An aspartate sits beside a proline in a loop of the divalent-cation tolerance protein CutA from Hyphomicrobium, placing a negative charge next to a nonpolar ring. This loop, together with neighboring helices, a second loop and a stretch of strand, forms the site addressed here by a nanobody. All structures are models, and every effect on binding described below comes from calculation rather than experiment.

The target sequence, which may cover only one domain, is: MSTNDKPPSRDIEEEPATPAGDVVMIYATFPDRSAALALGRELVEQGLAGCINVLPAMTSIYVWKGETETAEEAVLIAKLSRQGADRAVAHIVANHPYETPAVLVVPVVGGSSDYLNWVVGGTRP

The starting nanobody is: QVQLQESGGGLVQAGGSLRLSCAVSGITFSDLMMYWYRQAPGKQRELVAIIGTRGKTLYADSAKGRFTISRDNTKNTVYLQMDNLKPEDTAVYYCNALRRRRRYWGQGTQVTVSS

A model of the two together, with the target as the first chain:
């Protein structure tokens, strides 16, 4: 049997599933909901994130100059392609009202294929 | 007592400019994150701009490229320079200060942009 029996025009190619390792979440803290939304909207509009979520309230506890401090803050969660992570981090840091903001990149180790594909497709290359 | 007093509002033609000021007293100004908000009739109050304690800034989309927030720690004052004003910028503009867990609000200053 030869390879000439295979009809090349009839092969169906599916788009490969997006591996979870191609997606990251960024965790970033903000002084309030308004700040997180303003910067989060920029990330989506500029294609730096596929989507964002804002958790409007959390309590932060930390030590600063020897004193335990408590602050009410908001959380930005951004979901994006791994390849875009450095650009997104740089944008958040440059435009963040804090001098030294918490900005962490968290790998995504699993998820639904359609959602992972959607996140990557929403992040510019 | 902490007081925030806005000034500089008024009536201006479309395409014109205004500079708003917010003078702060009764609290250490250099500890404050400073905000400008605005509220048009029948609409929710919305963020315009934020300036951090060390001068880093963040703008709402409606303000980018046209408005500039700044601060002068020697005068305990935050400013909003508004350029290329449009009728949709008509609103009461509020200054707001945040120190850790406490917010302080000004009384607001009216900005009216005529076409």
């Amino acid at each position: 049997m030869s390879t000439n029996d295979k009809p090349p025009s009839r092969d169906i190619e599916e788009e490969p599933a997006t591996p979870a390792g191609d997606v990251v979440m960024i965790y970033a803290t903000f002084p309030d909901r308004s700040a997180a939304l303003a910067l989060g909207r920029e990330l989506v509009e500029q294609g730096l994130a596929g989507c964002i979520n804002v958790l409007p309230a959390m309590t932060s506890i930390y030590v600063w100059k020897g004193e335990t401090e408590t602050a009410e803050e908001a959380v930005l969660i951004a979901k994006l392609s791994r390849q875009g992570a450095d650009r997104a981090v740089a944008h958040i840091v440059a435009n963040h009202p804090y001098e030294t903001p918490a900005v962490l990149v968290v790998p995504v180790v699993g998820g639904s294929s359609d959602y992972l594909n959607w996140v990557v497709g929403g992040t510019r290359p | 007592q902490v007081q925030l007093q806005e000034s500089g509002g008024g009536l201006v033609q479309a395409g014109g400019s205004l500079r708003l000021s917010c003078a702060v007293s009764g609290i250490t100004f250099s500890d404050l994150m400073m905000y400008w908000y605005r509220q048009a009739p029948g609409k929710q109050r919305e963020l315009v701009a934020i300036i951090g304690t060390r001068g880093k800034t963040l703008y709402a989309d409606s303000a980018k490229g046209r408005f500039t927030i700044s601060r002068d720690n020697t005068k305990n004052t935050v400013y909003l320079q508004m350029d290329n004003l449009k009728p949709e910028d008509t609103a009461v503009y509020y200054c707001n200060a945040l120190r850790r867990r406490r917010r302080y609000w000004g009384q607001g200053t009216q900005v009216t942009v005529s076409s």

Residues are numbered sequentially along each chain, not by an antibody convention. Mutations are always in the nanobody, whose three variable loops are CDR1, CDR2 and CDR3.

In the starting model, the aspartate, target D32, makes a hydrogen bond with nanobody Y35 and a salt bridge with nanobody R103. Nanobody M33 rests against target P31, P97 and Y98. From CDR2, I50 and L58 cover a helical patch made of target A35, A38 and L39, while nanobody K56 hydrogen-bonds to the backbone of target V93, H96 and Y98. In the framework, K64 pairs with target E42. This nanobody serves as the current lead until a design surpasses it.

The first design changes R to A at position 102, and the mutation is predicted to be beneficial. Neither the arginine nor the alanine at this CDR3 position keeps a steady contact with the target, so the contacts do not explain the gain. Thinning out a run of consecutive arginines may ease repulsion within the loop, but that is conjecture. A102 is carried forward.

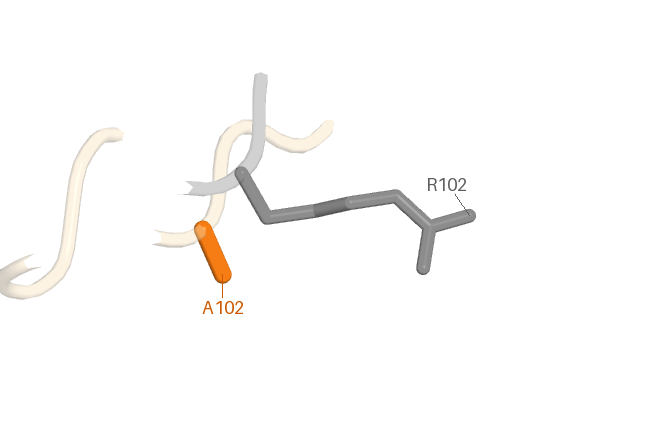
R to A at position 102, with no target residue near enough to draw; in the close-ups, old side chains are gray, new ones orange and target residues blue. Here and below, any dashes link polar atoms that lie close in one sampled model; the description keeps to bonds found in a majority of the models.

The next design combines M to L at position 33 with L to K at position 98, and predicted affinity rises. In CDR1, L33 still lies against target P31 and Y98, though it gives up the methionine's contact with P97. In CDR3, the old leucine only grazed target P31, whereas K98 packs against it and hydrogen-bonds to the backbone of target E72. Nanobody R101 also gains contact with target A71.

Lysine plausibly suits this spot because its hydrocarbon stem can lie along a proline ring while its amino group reaches a backbone oxygen. The two mutations arrive together, however, so neither can claim the credit. Both enter the current lead.

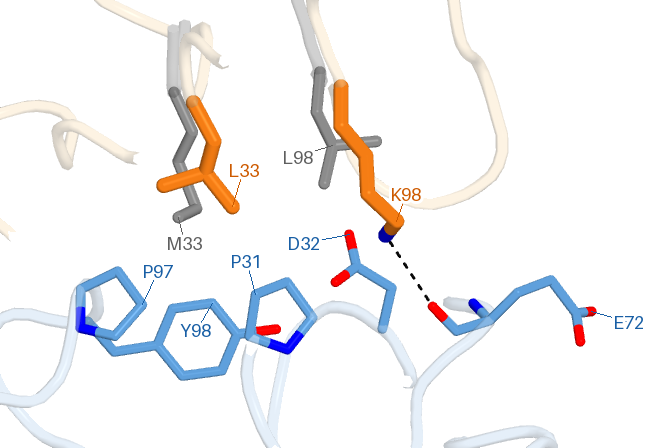
M to L at position 33 and L to K at position 98, shown with target P31, D32, E72, P97 and Y98.

With G to D at position 52, computed binding goes down sharply. The glycine, in CDR2, just brushes target P97, and with aspartate in its place the model finds no reliable binding arrangement. Glycine has no side chain, so sparse contact need not mean spare room. The aspartate probably crowds the interface or distorts CDR2, and it also brings a charge close to a nonpolar ring. The current lead keeps G52.

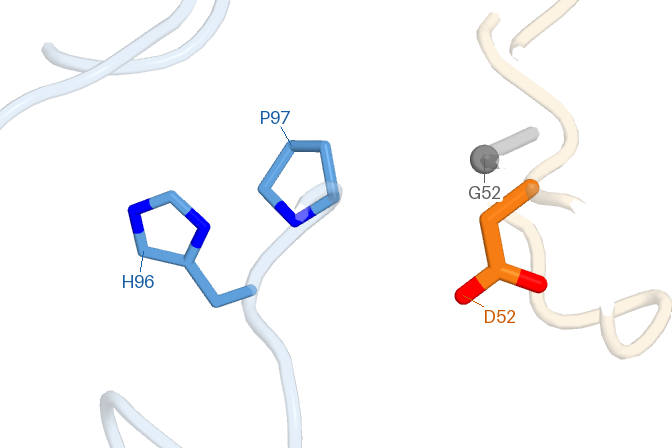
G to D at position 52, beside target H96 and P97.

Changing L to K at position 33 is predicted to be strongly deleterious. The leucine lies against target P31 and Y98, while the lysine variant cannot be placed on the target with confidence. A likely reason is that this position is sheltered by nonpolar rings, where a charged group would shed water without finding a partner. L33 stays.

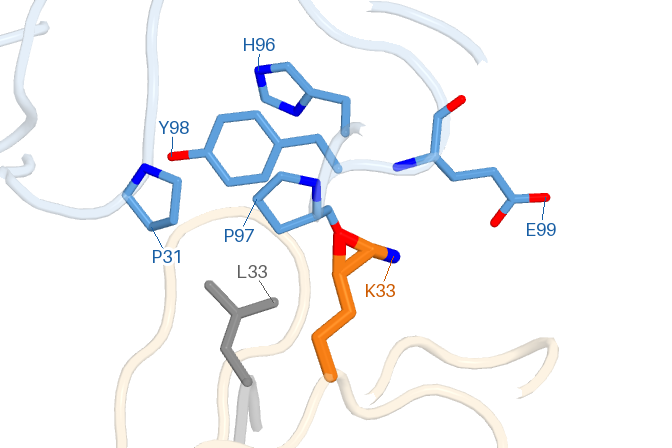
L to K at position 33, with target P31, H96, P97, Y98 and E99.

A design pairing L to S at position 33 with G to L at position 52 is far inferior by the score. No dependable complex emerges, so there are no new contacts to inspect. Serine is small and polar and would cover little of target P31 and Y98, while leucine adds bulk where glycine lay next to target P97. Either could be responsible, and neither is kept.

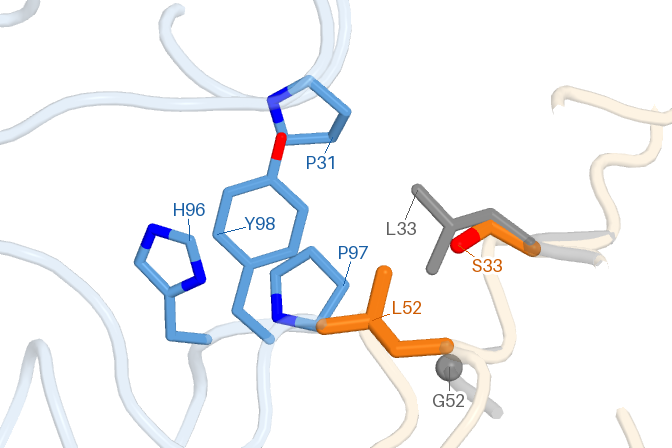
L to S at position 33 and G to L at position 52, with the variant laid onto the earlier design's pose near target P31, H96, P97 and Y98.

Next come R to L at position 100 and R to M at position 101, and computed binding goes up. These CDR3 residues face the target strand running from E69 to E72. Nanobody R100 packed against target E69 and formed a salt bridge with it. L100 instead lies along E69, T70 and A71, and its main chain hydrogen-bonds to the main chain of E72. Nanobody M101 keeps the arginine's contacts with target T70 and A71 and extends them to E72. Meanwhile, nanobody R99 takes over the salt bridge to target E69.

Although the strand carries glutamates, it also offers nonpolar atoms and backbone groups, and uncharged side chains may let the loop settle more closely against them. This double mutant becomes the current lead.

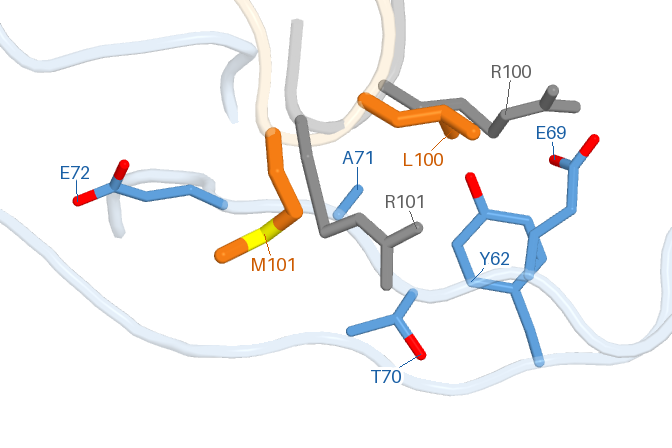
R to L at position 100 and R to M at position 101, facing target Y62, E69, T70, A71 and E72.

When R to G at position 54 is joined by R to D at position 103, predicted affinity falls. In CDR2, G54 trades the arginine's packing against target E99 for a backbone hydrogen bond to the same residue. In CDR3, D103 has no lasting contact, and the salt bridge to target D32 is gone, as expected when a positive partner turns negative. The nanobody also loses contacts from K56 to target P97, from K98 to the backbone of target E72, and from L100 to target A71. The blame cannot be divided between the mutations, and both arginines are retained.

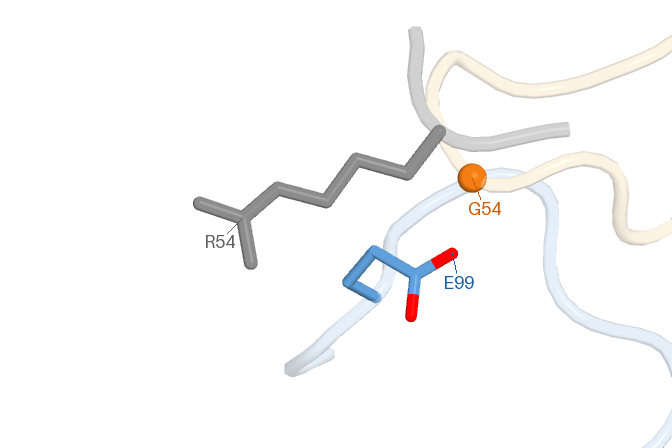
R to G at position 54, next to target E99.

The combination of T to Q at position 57 and R to S at position 103 is predicted to be deleterious. Threonine and glutamine alike make only glancing contact from CDR2 to target N95, but S103 loses the salt bridge to target D32. Nanobody K98 now pairs with D32, giving up its packing on target P31 and its hydrogen bond to target E72. Nanobody K56 again loses contact with target P97. One reading is that R103 satisfies the aspartate and leaves K98 free for other work, although a contribution from Q57 cannot be excluded. The current lead is unchanged.

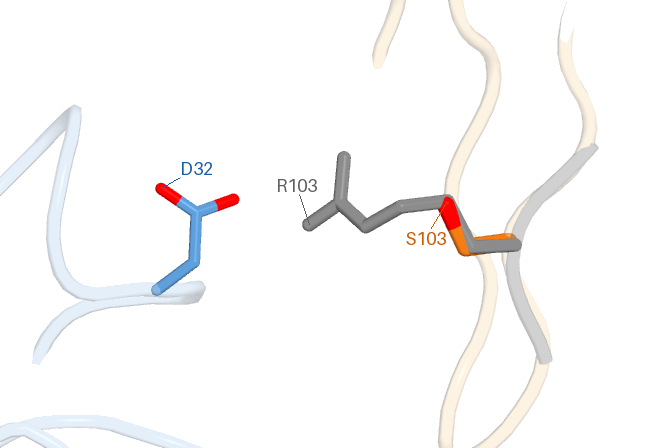
R to S at position 103, shown with target D32.

Two conservative mutations, I to L at position 50 and L to V at position 100, make predicted affinity fall steeply. In the current lead, I50 sits on target A35 and L100 follows the strand at target E69 to A71; the variant has no convincing docked structure. Both substitutions preserve hydrophobicity but move the branch point of the side chain, and valine also shortens it. Shape may therefore matter at one or both positions. The pair is discarded.

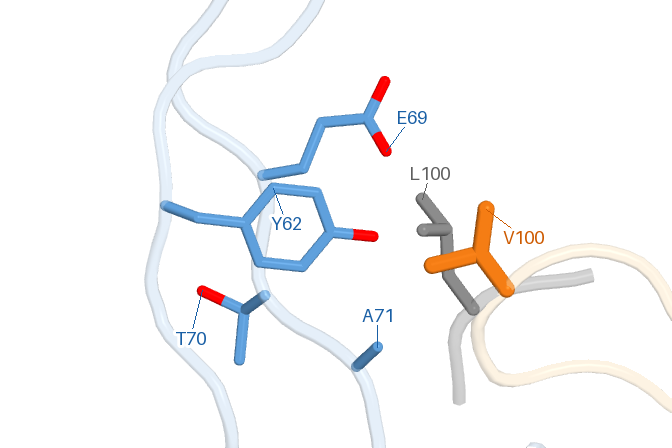
L to V at position 100, opposite target Y62, E69, T70 and A71.

Y to H at position 35 lowers computed binding by a wide margin. The tyrosine, in CDR1, both hydrogen-bonds to target D32 and packs against it, whereas histidine keeps only the hydrogen bond. Farther away, nanobody L58 loses its packing on target A38, and nanobody K64 its packing on target E42. The larger ring seems to supply a fit that helps seat the whole nanobody, which a hydrogen bond alone does not replace. Y35 remains.

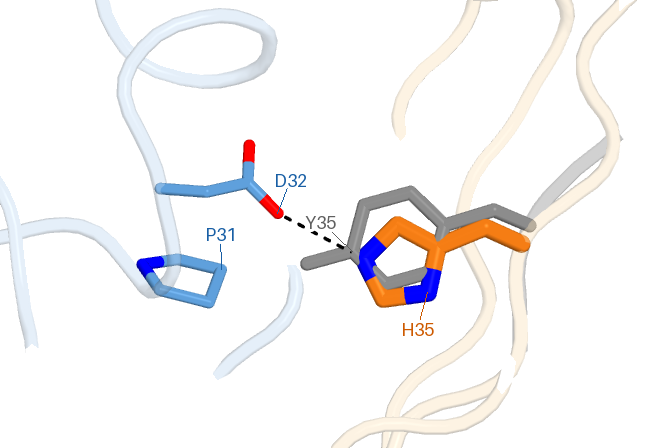
Y to H at position 35, with target P31 and D32.

The mutation R to Y at position 99 is predicted to be neutral. The arginine's salt bridge from CDR3 to target E69 gives way to a faint touch by the tyrosine, and nanobody K98 loses a hydrogen bond that it makes in the current lead to the backbone of target P31. The salt bridge apparently adds little, perhaps because water competes well for both charges. With nothing gained, the current lead keeps R99.

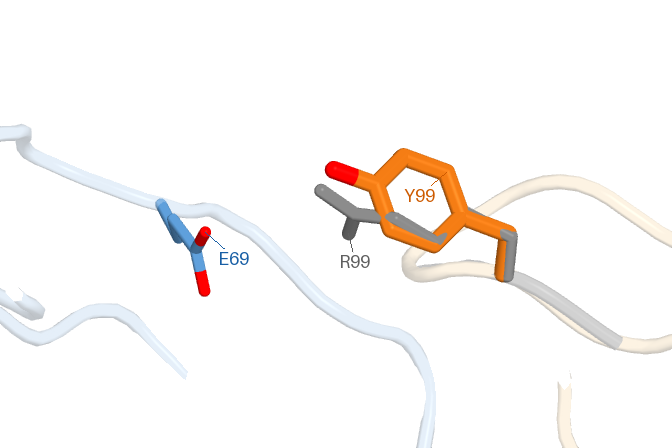
R to Y at position 99, near target E69.

A design carrying G to L at position 52 and K to N at position 56 is markedly inferior by the score. The model settles on no trustworthy complex. In the current lead, K56 hydrogen-bonds to the backbone of target V93, H96 and Y98 and packs against H96, P97 and E99. Backbone oxygens at the end of a helix suit a lysine's positive tip, and asparagine is both shorter and uncharged. Yet leucine at position 52 could cause the drop unaided, so the importance of the lysine is not isolated. Neither mutation is adopted.

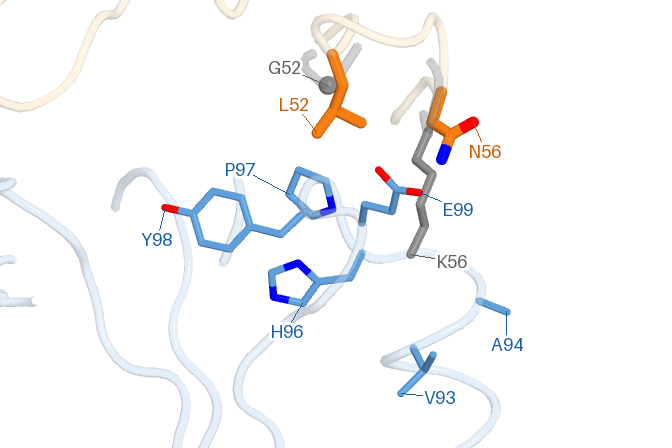
G to L at position 52 and K to N at position 56, with target V93, A94, H96, P97, Y98 and E99.

L to R at position 100 restores the original residue, and computed binding goes down. R100 regains its salt bridge to target E69 and still packs on E69 and A71, but the contact with T70 and the main-chain hydrogen bond to E72 disappear. Nanobody R99 loses its own bridge to target E69, so one ion pair merely replaces another. This single mutation shows that leucine is favored over arginine when M101 is present, probably for its closer fit along the strand. L100 is kept.

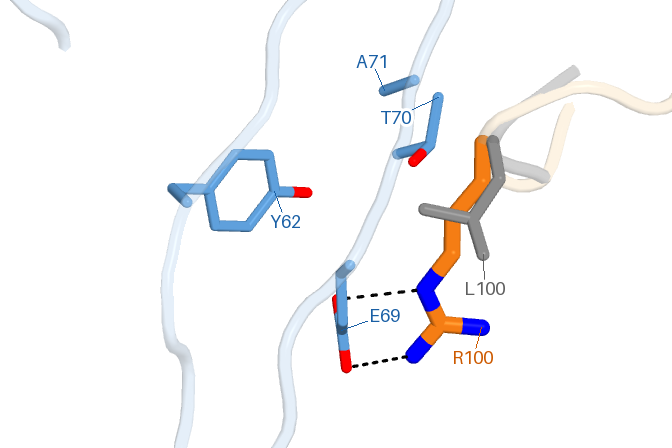
L to R at position 100, alongside target Y62, E69, T70 and A71.

On changing G to Y at position 52, predicted affinity falls greatly. Where glycine only skimmed target P97, tyrosine packs against target P31, D32, A35 and P97 and hydrogen-bonds to D32, but the nanobody shifts on the target. Its K56 gains a hydrogen bond to the backbone of target N95, and its L58 reaches target S34. In exchange, Y35 stops packing on target D32, and framework Y37 loses the hydrogen bond and packing that it has with target S34 in the current lead.

A residue can thus gain contacts while the interface as a whole suffers. Together with the aspartate and leucine variants, this suggests that position 52 has little room for a side chain. G52 stays.

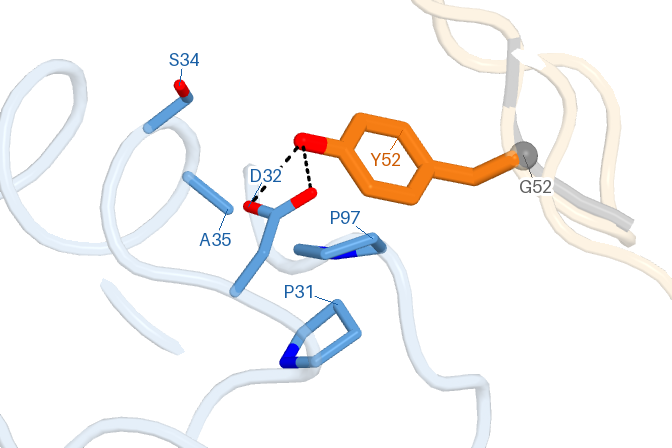
G to Y at position 52, with the old nanobody laid onto the new pose and target P31, D32, S34, A35 and P97 drawn.

Together, L to D at position 33 and R to L at position 103 are predicted to be severely deleterious. The variant has no well-defined placement on the target. Aspartate puts a charge where leucine rested on target P31, echoing the lysine tried there, and leucine cannot reproduce the salt bridge from R103 to target D32. Both are plausible causes, and the current lead stands.

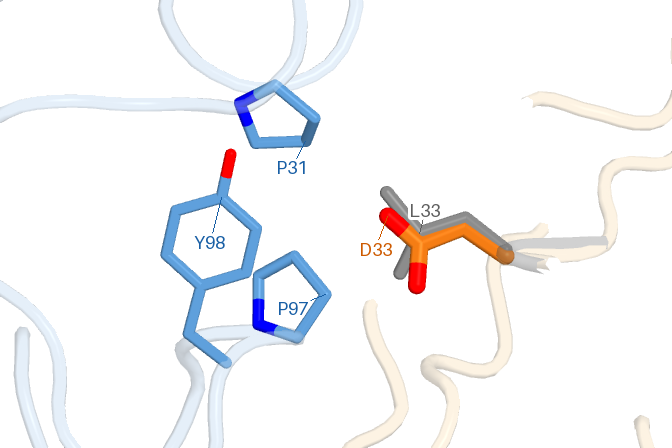
L to D at position 33, with the variant laid onto the earlier design's pose by target P31, P97 and Y98.

With K to V at position 98 and R to N at position 103, the design is much inferior by the score. Its binding geometry is too uncertain to interpret. Valine has no side-chain donor to replace the hydrogen bonds from K98 to the backbone of target P31 and E72, and asparagine cannot form a salt bridge with target D32. Removing both positive charges near the aspartate may be especially costly, though their separate effects are unknown. Neither mutation is carried forward.

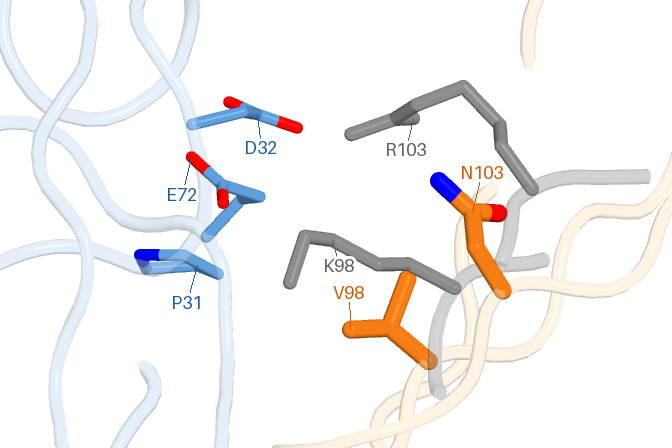
K to V at position 98 and R to N at position 103, with target P31, D32 and E72.

The best design overall is the one formed when L100 and M101 joined L33, K98 and A102. It is far superior to the starting nanobody by the score, and its interface is modelled with confidence.

Its sequence is: QVQLQESGGGLVQAGGSLRLSCAVSGITFSDLLMYWYRQAPGKQRELVAIIGTRGKTLYADSAKGRFTISRDNTKNTVYLQMDNLKPEDTAVYYCNAKRLMARYWGQGTQVTVSS

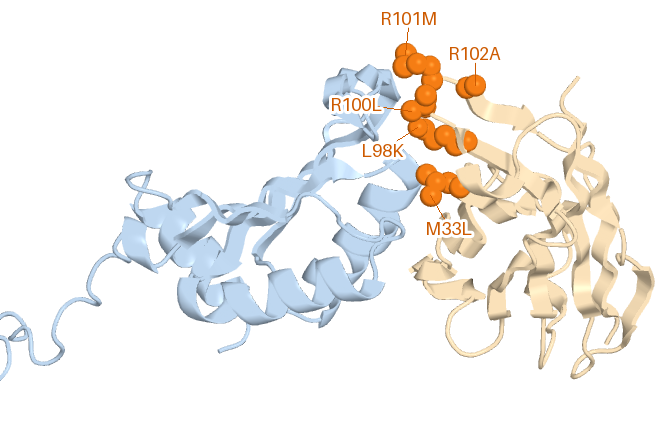
The final complex, with the target in pale blue, the nanobody in pale orange and the side chains that differ from the start as orange spheres.

Around target P31 and D32, the predictions favor a nonpolar side chain such as leucine at nanobody position 33, tyrosine at 35, and long positive side chains at 98 and 103. Every design lacking R103 has lower predicted affinity, although each also carries a second mutation. Along the target strand from E69 to E72, they favor leucine at nanobody position 100, accompanied by methionine at 101. Position 99 accepts tyrosine about as well as arginine, and alanine is preferred to arginine at 102.

Near target P97, the predictions favor glycine at nanobody position 52. The best model also has nanobody K56 reaching the backbone of that target loop, I50 and L58 on the nonpolar helical patch, Y37 and L47 against target S34, and K64 paired with target E42, though none of these is tested alone. The changes to avoid, by these calculations, are a charge at position 33, added bulk at 52, a smaller ring at 35, and the loss of positive partners for target D32. Despite the site's many acidic residues, the predictions reward positive charge only in particular places, and along the strand they prefer close packing and backbone pairing.